# Editing a minibinder against Mob1/phocein

The target is Mob1/phocein from Rhabditomorpha.

Target sequence: MSEPSSSWCNPMAVSTLGSGNLRDALKLPPGEDKNEWLAVNIIDLVNQVRMVFGVLCESECTDSKCPSMTAHGRQYTWTSEGTLLNTSAPQYIDLSLTACQNNVDDENVFPSEIGKQFPTDFEERCQAIMRRLFRIYAHVYFAHVNHFKAIKALAHLNTSFKQFVLFANQFQLLNKEETEPLREIIENLISFS

Starting binder: MKKEEKLDFIDEYAELLENNKDRRYEFLKFIRRNRTKFFDDDDDFFEFLFKLFESFQKKKKKK

Structure prediction before any mutation:
């Protein structure tokens, strides 16, 4: 009897793992440097997306099942050094996560020693990483949400994405046009928790 | 790590990061100070992060 088109938007289907106040945990602590806070949280979010995608394994997000990188009416094409590459979704995601990790591992962008100076374009670098991560979430929700339901990990996915969205909103790291593919999911996640 | 172990770790990771903001911040700083270059597959990534998480958890037991 339930309505099929909105089943994953059901309040019971958007539950998350923890019981704490995630919004409060993501606020810049008093007296802390904004770039230091961005750095630790961006590293965390890159790690979380790697974990979420790693759960999909080769059998679910494969070249044959996902021959292009798509999400909710959008098809993403990878550009490297001015060259367009037609990739499958897993190829796109690997390239995208590698690009994010290269930034995170670059001591001139993300210094490992606390107190070291960040580049003047650090916030732009953070925004670029967030755009790359968002596209991965968008593909996962578009193409693989039923797999997460089947392995009883939908709450894990929703928790990770909720953290991502709340952080992006607090620091204005994504705009409305960039998040439009998942607008309904976002509204449901932040409304029900 | 097997899939089920990966999911259990993700659950523990989320519980630490969501339920104790001061401890979460300390762990995030610990990750930033202890990161390494990655040329690994997903299993090597999970093993690295899991070992880092366990190392962090042991340091906090003395308080």
């Amino acid at each position: 009897m339930s309505e099929p088109s909105s089943s994953w938007c059901n309040p019971m289907a958007v539950s998350t793992l923890g019981s704490g106040n995630l919004r409060d945990a993501l606020k810049l602590p008093p007296g802390e440097d904004k770039n230091e806070w961005l750095a630790v949280n961006i590293i965390d979010l890159v790690n979380q997306v790697r974990m979420v995608f790693g759960v999909l394994c080769e059998s679910e997000c494969t070249d044959s099942k996902c021959p292009s990188m798509t999400a909710h009416g959008r098809q993403y094409t990878w550009t490297s050094e001015g060259t367009l590459l037609n990739t499958s979704a897993p190829q796109y995601i690997d390239l995208s996560l590698t690009a994010c990790q290269n930034n995170v591992d670059d001591e001139n962008v993300f210094p490992s020693e606390i107190g070291k100076q960040f580049p003047t374009d650090f916030e732009e670098r953070c925004q670029a990483i967030m755009r790359r991560l968002f596209r991965i979430y968008a593909h996962v929700y578009f193409a693989h949400v039923n797999h997460f339901k089947a392995i009883k990990a939908l709450a894990h996915l929703n928790t990770s994405f909720k953290q991502f969205v709340l952080f992006a909103n607090q620091f204005q790291l994504l705009n409305k046009e960039e998040t439009e593919p998942l607008r309904e999911i976002i509204e449901n996640l932040i409304s029900f928790s | 790590m097997k899939k089920e172990e990966k999911l259990d770790f993700i659950d523990e990771y989320a519980e630490l990061l969501e339920n104790n903001k001061d401890r979460r911040y300390e762990f995030l700083k610990f990750i930033r100070r202890n990161r390494t270059k990655f040329f690994d597959d997903d299993d090597d990534f999970f093993e690295f992060l899991f070992k880092l998480f366990e190392s962090f958890q042991k340091k906090k037991k003395k308080k």

All structures and binding outcomes here are predictions, with no experimental measurements behind them.

## Mutant 1

After changing binder leucine 7 to tryptophan, arginine 32 to phenylalanine and arginine 33 to methionine, predicted binding is far worse than that of the starting design. Binder Arg32 originally pairs with target Glu36 and hydrogen-bonds to the backbone of target Pro111. Phenylalanine can do neither, but no reliable complex emerges to show which edit matters. The starting design remains the incumbent, the parent of each mutant until one outperforms it.

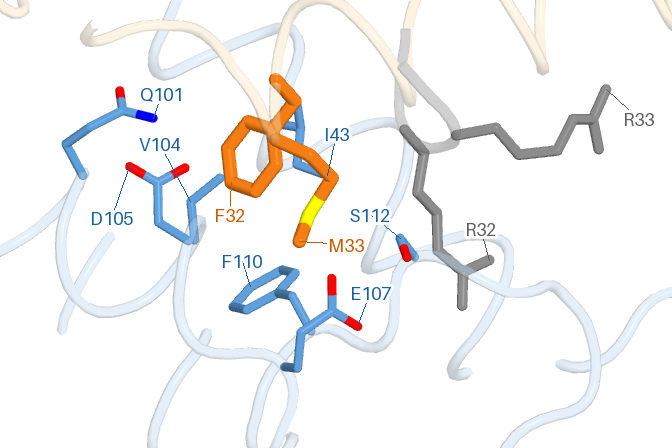
Arginine 32 to phenylalanine and arginine 33 to methionine, overlaid on the incumbent's pose near target Ile43 and Phe110, with old side chains gray, new ones orange and target residues blue. Throughout, dashed lines are the polar contacts of just the one model drawn; the text counts only contacts that most of the models share.

## Mutant 2

The predicted effect on affinity of isoleucine 10 to valine, glutamate 18 to tyrosine, threonine 36 to tyrosine and phenylalanine 46 to leucine is detrimental. Binder Tyr18 gains target Leu22 and Thr159, while the shorter Val10 loses target Met51. Thinner hydrophobic packing may outweigh the gain.

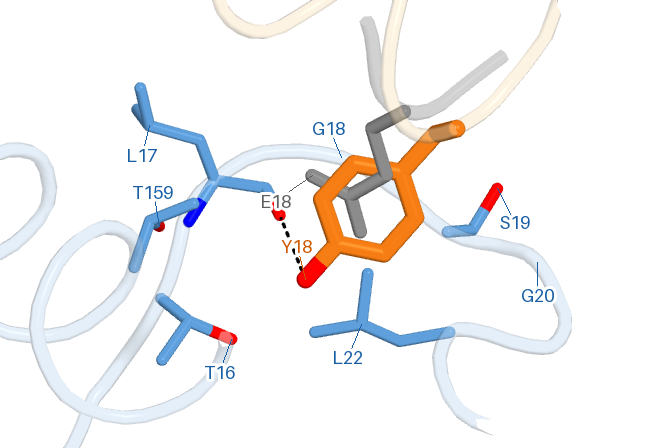
Glutamate 18 to tyrosine, near target Gly18, Leu22 and Thr159.

## Mutant 3

Once lysine 3 is changed to arginine, leucine 7 to phenylalanine, tyrosine 25 to glycine and arginine 35 to glutamate, the modelled interaction is severely undermined. The binder's placement becomes uncertain. Plausible causes are the loss of its Tyr25 ring from target Pro29 and Trp37, and the charge reversal facing target Glu107.

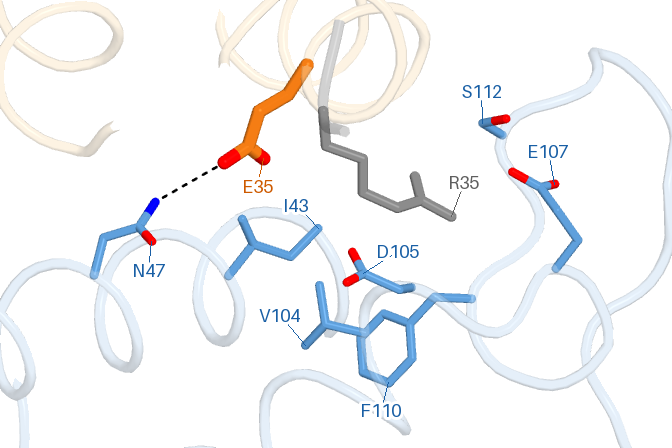
Arginine 35 to glutamate, near target Asp105 and Glu107.

## Mutant 4

For lysine 3 to arginine, aspartate 11 to alanine, leucine 17 to glutamate and asparagine 19 to isoleucine, the computed binding verdict is strongly unfavorable. No dependable arrangement is found. Binder Glu17 may repel target Asp44, and isoleucine cannot reproduce the hydrogen bond from binder Asn19 to the target's Gly20 backbone.

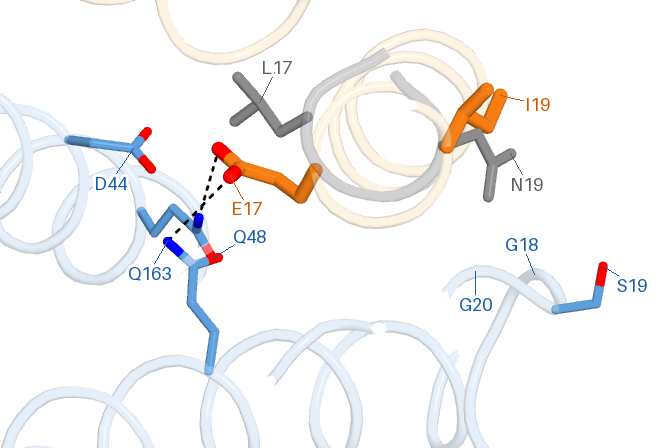
Leucine 17 to glutamate and asparagine 19 to isoleucine, near target Gly20 and Asp44.

## Mutant 5

In predicted binding, changing arginine 32 to tyrosine, phenylalanine 46 to histidine and leucine 49 to phenylalanine is a large step backward from the incumbent. The edits remove the charge facing target Glu36 and alter the hydrophobic cover on target Met51. Either could explain why the complex is no longer well defined.

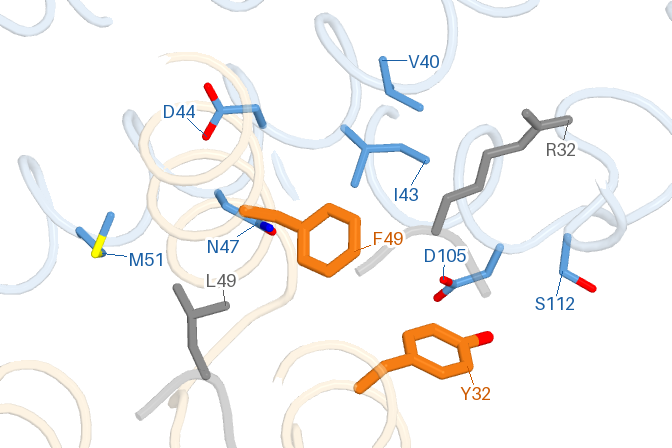
Arginine 32 to tyrosine and leucine 49 to phenylalanine, overlaid on the incumbent's pose near target Ile43 and Met51.

## Mutant 6

Relative to the incumbent, the arginine 33 to tryptophan mutant is expected to bind far worse. The arginine only grazes target Ser112 and Ile114, and tryptophan finds no stable partner. Elsewhere, binder Lys21 loses its salt bridge to target Asp24, and binder Arg35 its hydrogen bonds to target Val104 and Phe110. A peripheral edit may therefore shift how the whole binder sits.

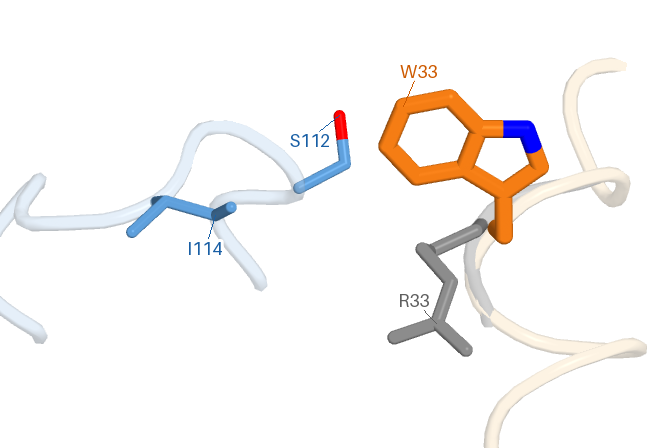
Arginine 33 to tryptophan, near target Ser112 and Ile114.

## Mutant 7

Predicted binding after changing arginine 24 to asparagine is far worse than that of the incumbent. Binder Arg24 hydrogen-bonds to target Ala25 and Asn41 and forms a salt bridge with target Asp44. Asparagine, short and neutral, probably cannot span these partners, and the mutant has no trustworthy placement.

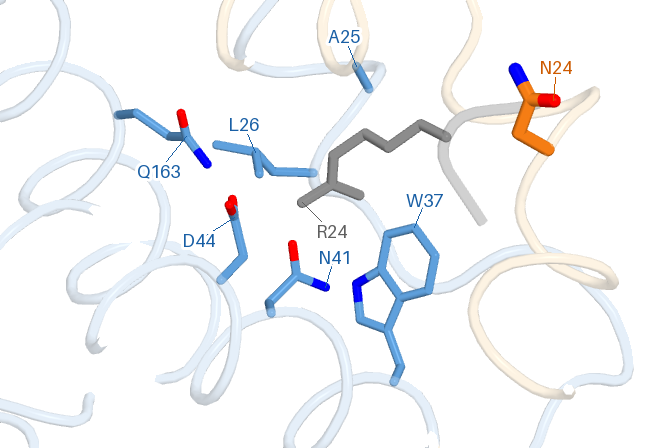
Arginine 24 to asparagine, near target Ala25, Asn41 and Asp44.

## Mutant 8

No effect on affinity is expected from phenylalanine 38 to tyrosine. This binder loop residue loses its packing with target Gln101, and binder Arg32 leaves target Ala39, suggesting that neither contact contributes much. The edit is not kept.

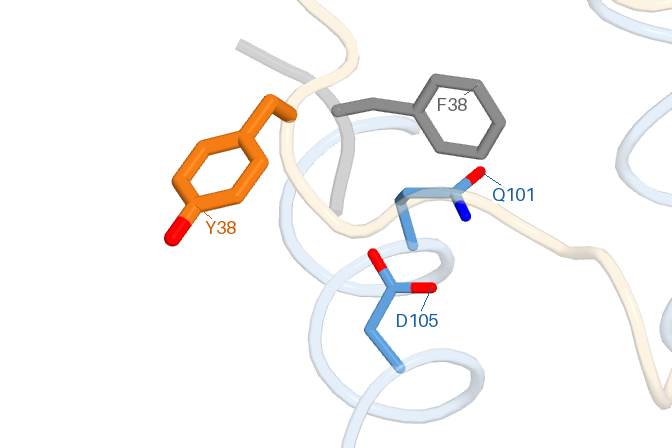
Phenylalanine 38 to tyrosine, near target Gln101 and Asp105.

## Mutant 9

Once arginine 32 is changed to proline, arginine 35 to leucine and leucine 49 to isoleucine, the predicted interaction is greatly weakened. No credible complex results. The charges that pair with target Glu36 and Glu107 are gone, and proline may also distort the binder's second helix.

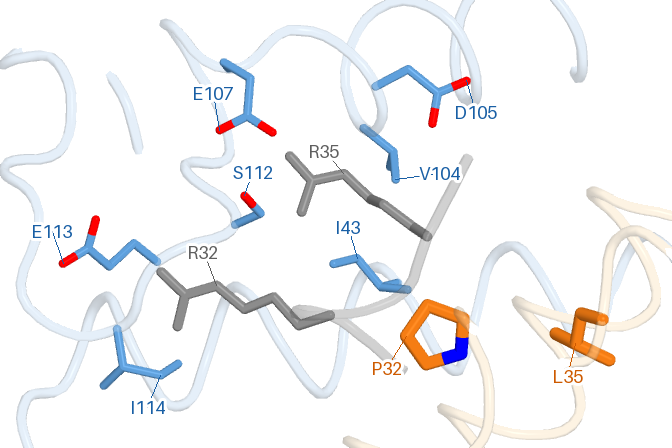
Arginine 32 to proline and arginine 35 to leucine, overlaid on the incumbent's pose near target Ile43 and Glu107.

## Mutant 10

For arginine 32 to leucine, the computed binding verdict is strongly unfavorable. This edit alone leaves the docking uncertain. Leucine could in principle pack against target Val40 and Ile43, so the loss suggests that arginine's reach and charged, hydrogen-bonding tip matter.

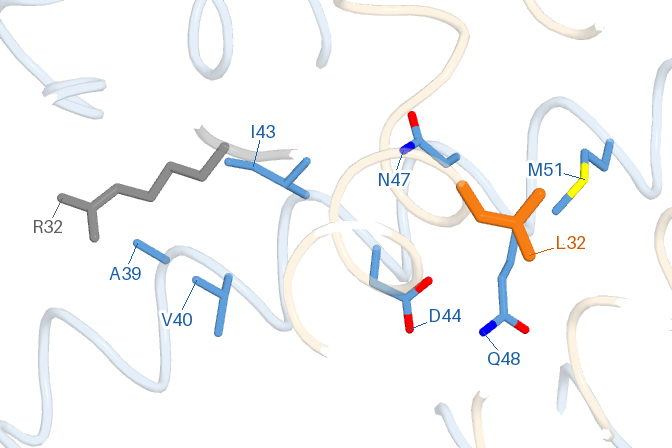
Arginine 32 to leucine, overlaid on the incumbent's pose near target Val40 and Ile43.

## Mutant 11

In modelled binding, changing leucine 17 to alanine, arginine 24 to tyrosine, lysine 29 to phenylalanine and aspartate 40 to phenylalanine is a step backward. Binder Tyr24 hydrogen-bonds to target Asp44 but gives up target Ala25 and Asn41. Contacts with target Asp24 and Glu32 also disappear. Packing of binder Phe29 against target Val40 and Ile114 apparently does not compensate.

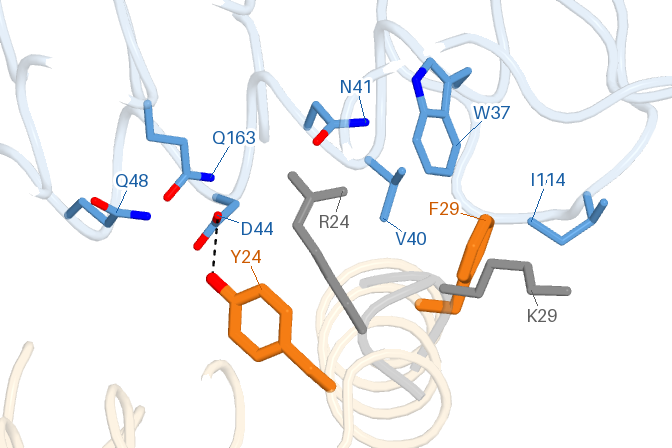
Arginine 24 to tyrosine and lysine 29 to phenylalanine, near target Val40, Asp44 and Ile114.

## Mutant 12

Relative to the incumbent, a mutant combining tyrosine 13 to leucine, leucine 28 to tyrosine, arginine 32 to tyrosine and leucine 49 to glycine is expected to bind far worse. Its position on the target is unresolved. Losing binder Arg32 may suffice, though the hydroxyl that bonds to target Asp44 and a leucine covering target Met51 also go.

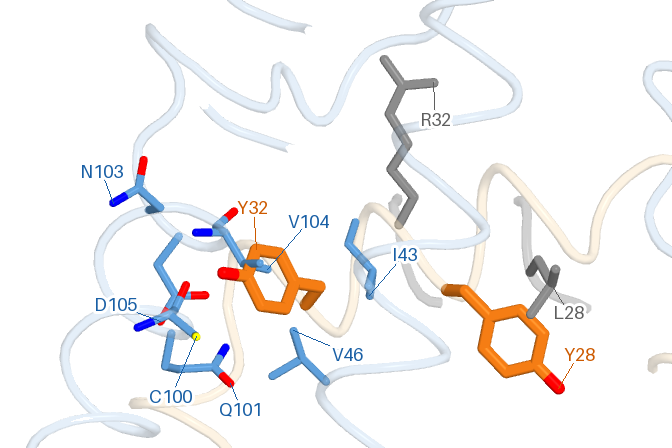
Arginine 32 to tyrosine and leucine 28 to tyrosine, overlaid on the incumbent's pose near target Ile43 and Val104.

## Mutant 13

After changing arginine 24 to leucine, arginine 32 to glutamine, phenylalanine 46 to tryptophan and leucine 49 to glutamine, predicted binding is far worse than the incumbent's. New contacts cannot be assigned reliably. Each arginine is costly to replace alone, making their joint removal a likely cause.

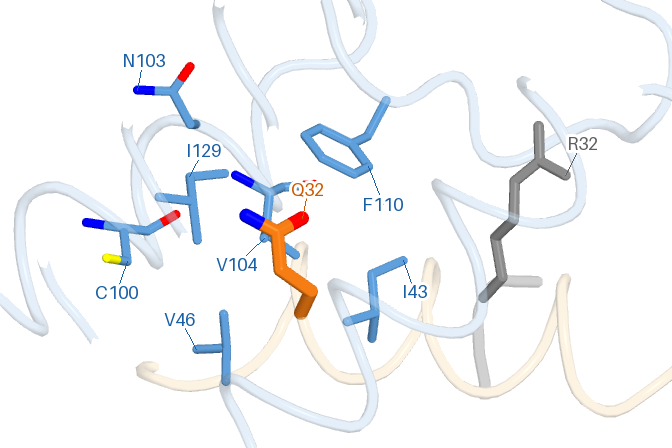
Arginine 32 to glutamine, overlaid on the incumbent's pose near target Ile43 and Phe110.

## Mutant 14

The predicted effect on affinity of glutamate 18 to glutamine is beneficial. The glutamate merely rests against target Gly18, whereas glutamine hydrogen-bonds to the backbone of target Leu17, Ser19 and Gly20 and reaches target Leu22. An amide can donate hydrogen bonds as well as accept them, which probably suits this loop better than a carboxylate. This mutant becomes the incumbent.

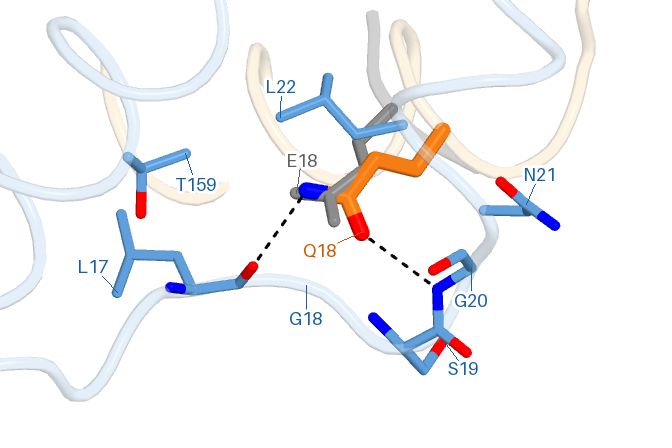
Glutamate 18 to glutamine, near target Leu17, Ser19 and Gly20.

## Mutant 15

Once lysine 21 is changed to serine, aspartate 22 to glutamate and tyrosine 25 to phenylalanine, the modelled interaction is strengthened. Binder Ser21 bonds to the target backbone at Lys27 instead of Asp24 and meets target Pro29 and Trp37. Binder Phe25 forfeits the hydrogen bond to target Glu32 but adds target Pro29 and Glu36, while binder Glu22 makes only glancing contact. The smaller serine may let the second helix settle closer, as binder Arg24 also gains target Trp37 and Gln163. The edits are not tested separately, and all carry forward.

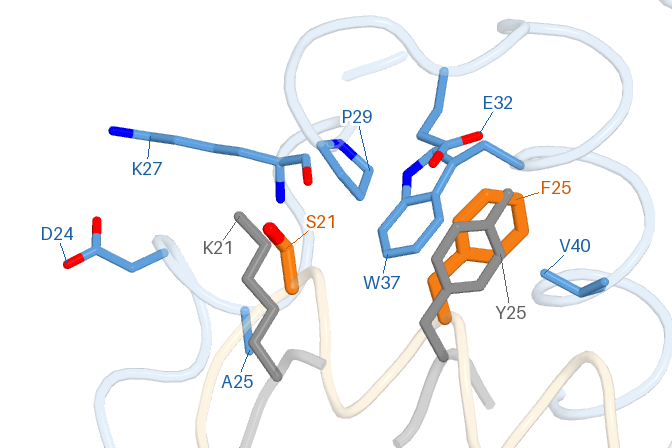
Tyrosine 25 to phenylalanine and lysine 21 to serine, near target Lys27, Pro29 and Trp37.

## Mutant 16

For phenylalanine 9 to arginine, arginine 32 to lysine, arginine 35 to leucine and phenylalanine 46 to aspartate, the computed binding verdict is strongly unfavorable. No convincing complex forms. Charges replace the rings against target Met51, leucine cannot pair with target Asp105, and lysine may not reproduce arginine's bonds to the target backbone. The incumbent stands.

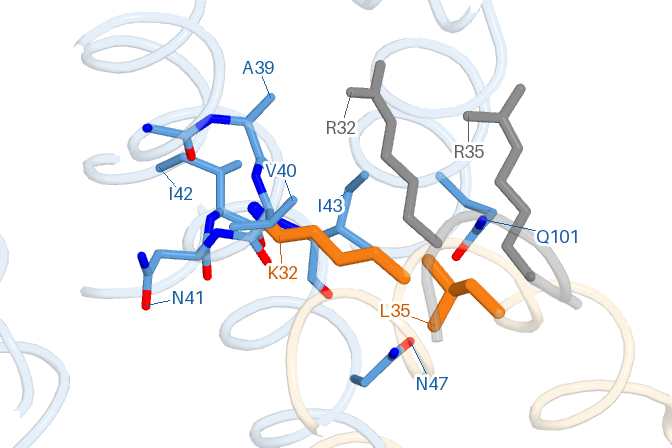
Arginine 32 to lysine and arginine 35 to leucine, overlaid on the incumbent's pose near target Val40 and Ile43.

## Mutant 17

In predicted binding, changing isoleucine 10 to leucine, aspartate 11 to glutamate, phenylalanine 45 to leucine and leucine 49 to valine is an improvement over the incumbent. The edited residues gain no partners, and binder Leu10 and Leu45 lose target Met51. Binder Lys6, Leu7 and Glu15 gain packing with target Val55, Leu56 and Ser19 respectively, while binder Arg24 loses its salt bridge to target Asp44. The first helix may sit better, but the contacts do not clearly explain the gain. All the edits are kept.

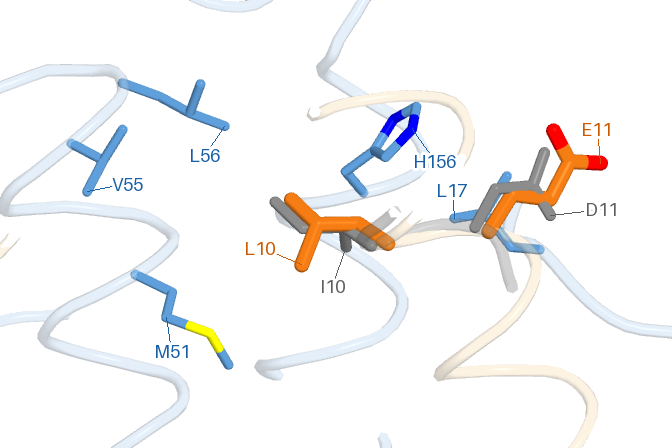
Isoleucine 10 to leucine and aspartate 11 to glutamate, near target Leu17, Met51 and His156.

## Final design and target preferences

Mutant 17, which inherits the edits of mutants 14 and 15, is the best overall and is predicted to bind far better than the starting design.

Final binder: MKKEEKLDFLEEYAELLQNNSERRFEFLKFIRRNRTKFFDDDDDLFEFVFKLFESFQKKKKKK

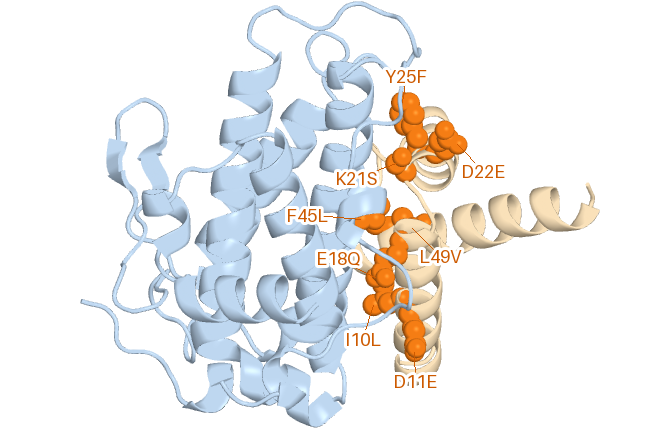
The final complex, with the target pale blue, the binder pale orange and side chains that differ from the start as orange spheres.

The predictions favor arginine at binder positions 24 and 32, the first hydrogen-bonding to target Asn41 and Gln163, the second to the target's Pro111 backbone. They also favor a neutral amide at binder position 18, facing the target loop from Leu17 to Gly20. Single edits support each of these choices.

Combined edits give less direct support to a small polar residue at binder position 21 and an aromatic ring at 25, both against target Pro29 and Trp37. The same holds for binder Arg35 near target Asp105, and for hydrophobic binder residues at 46 and 49 over target Met51.

The predictions disfavor replacing binder Arg24 or Arg32 and placing tryptophan at binder position 33. More tentatively, they argue against charged or polar groups on target Met51 and acidic ones facing target Asp44 or Glu107.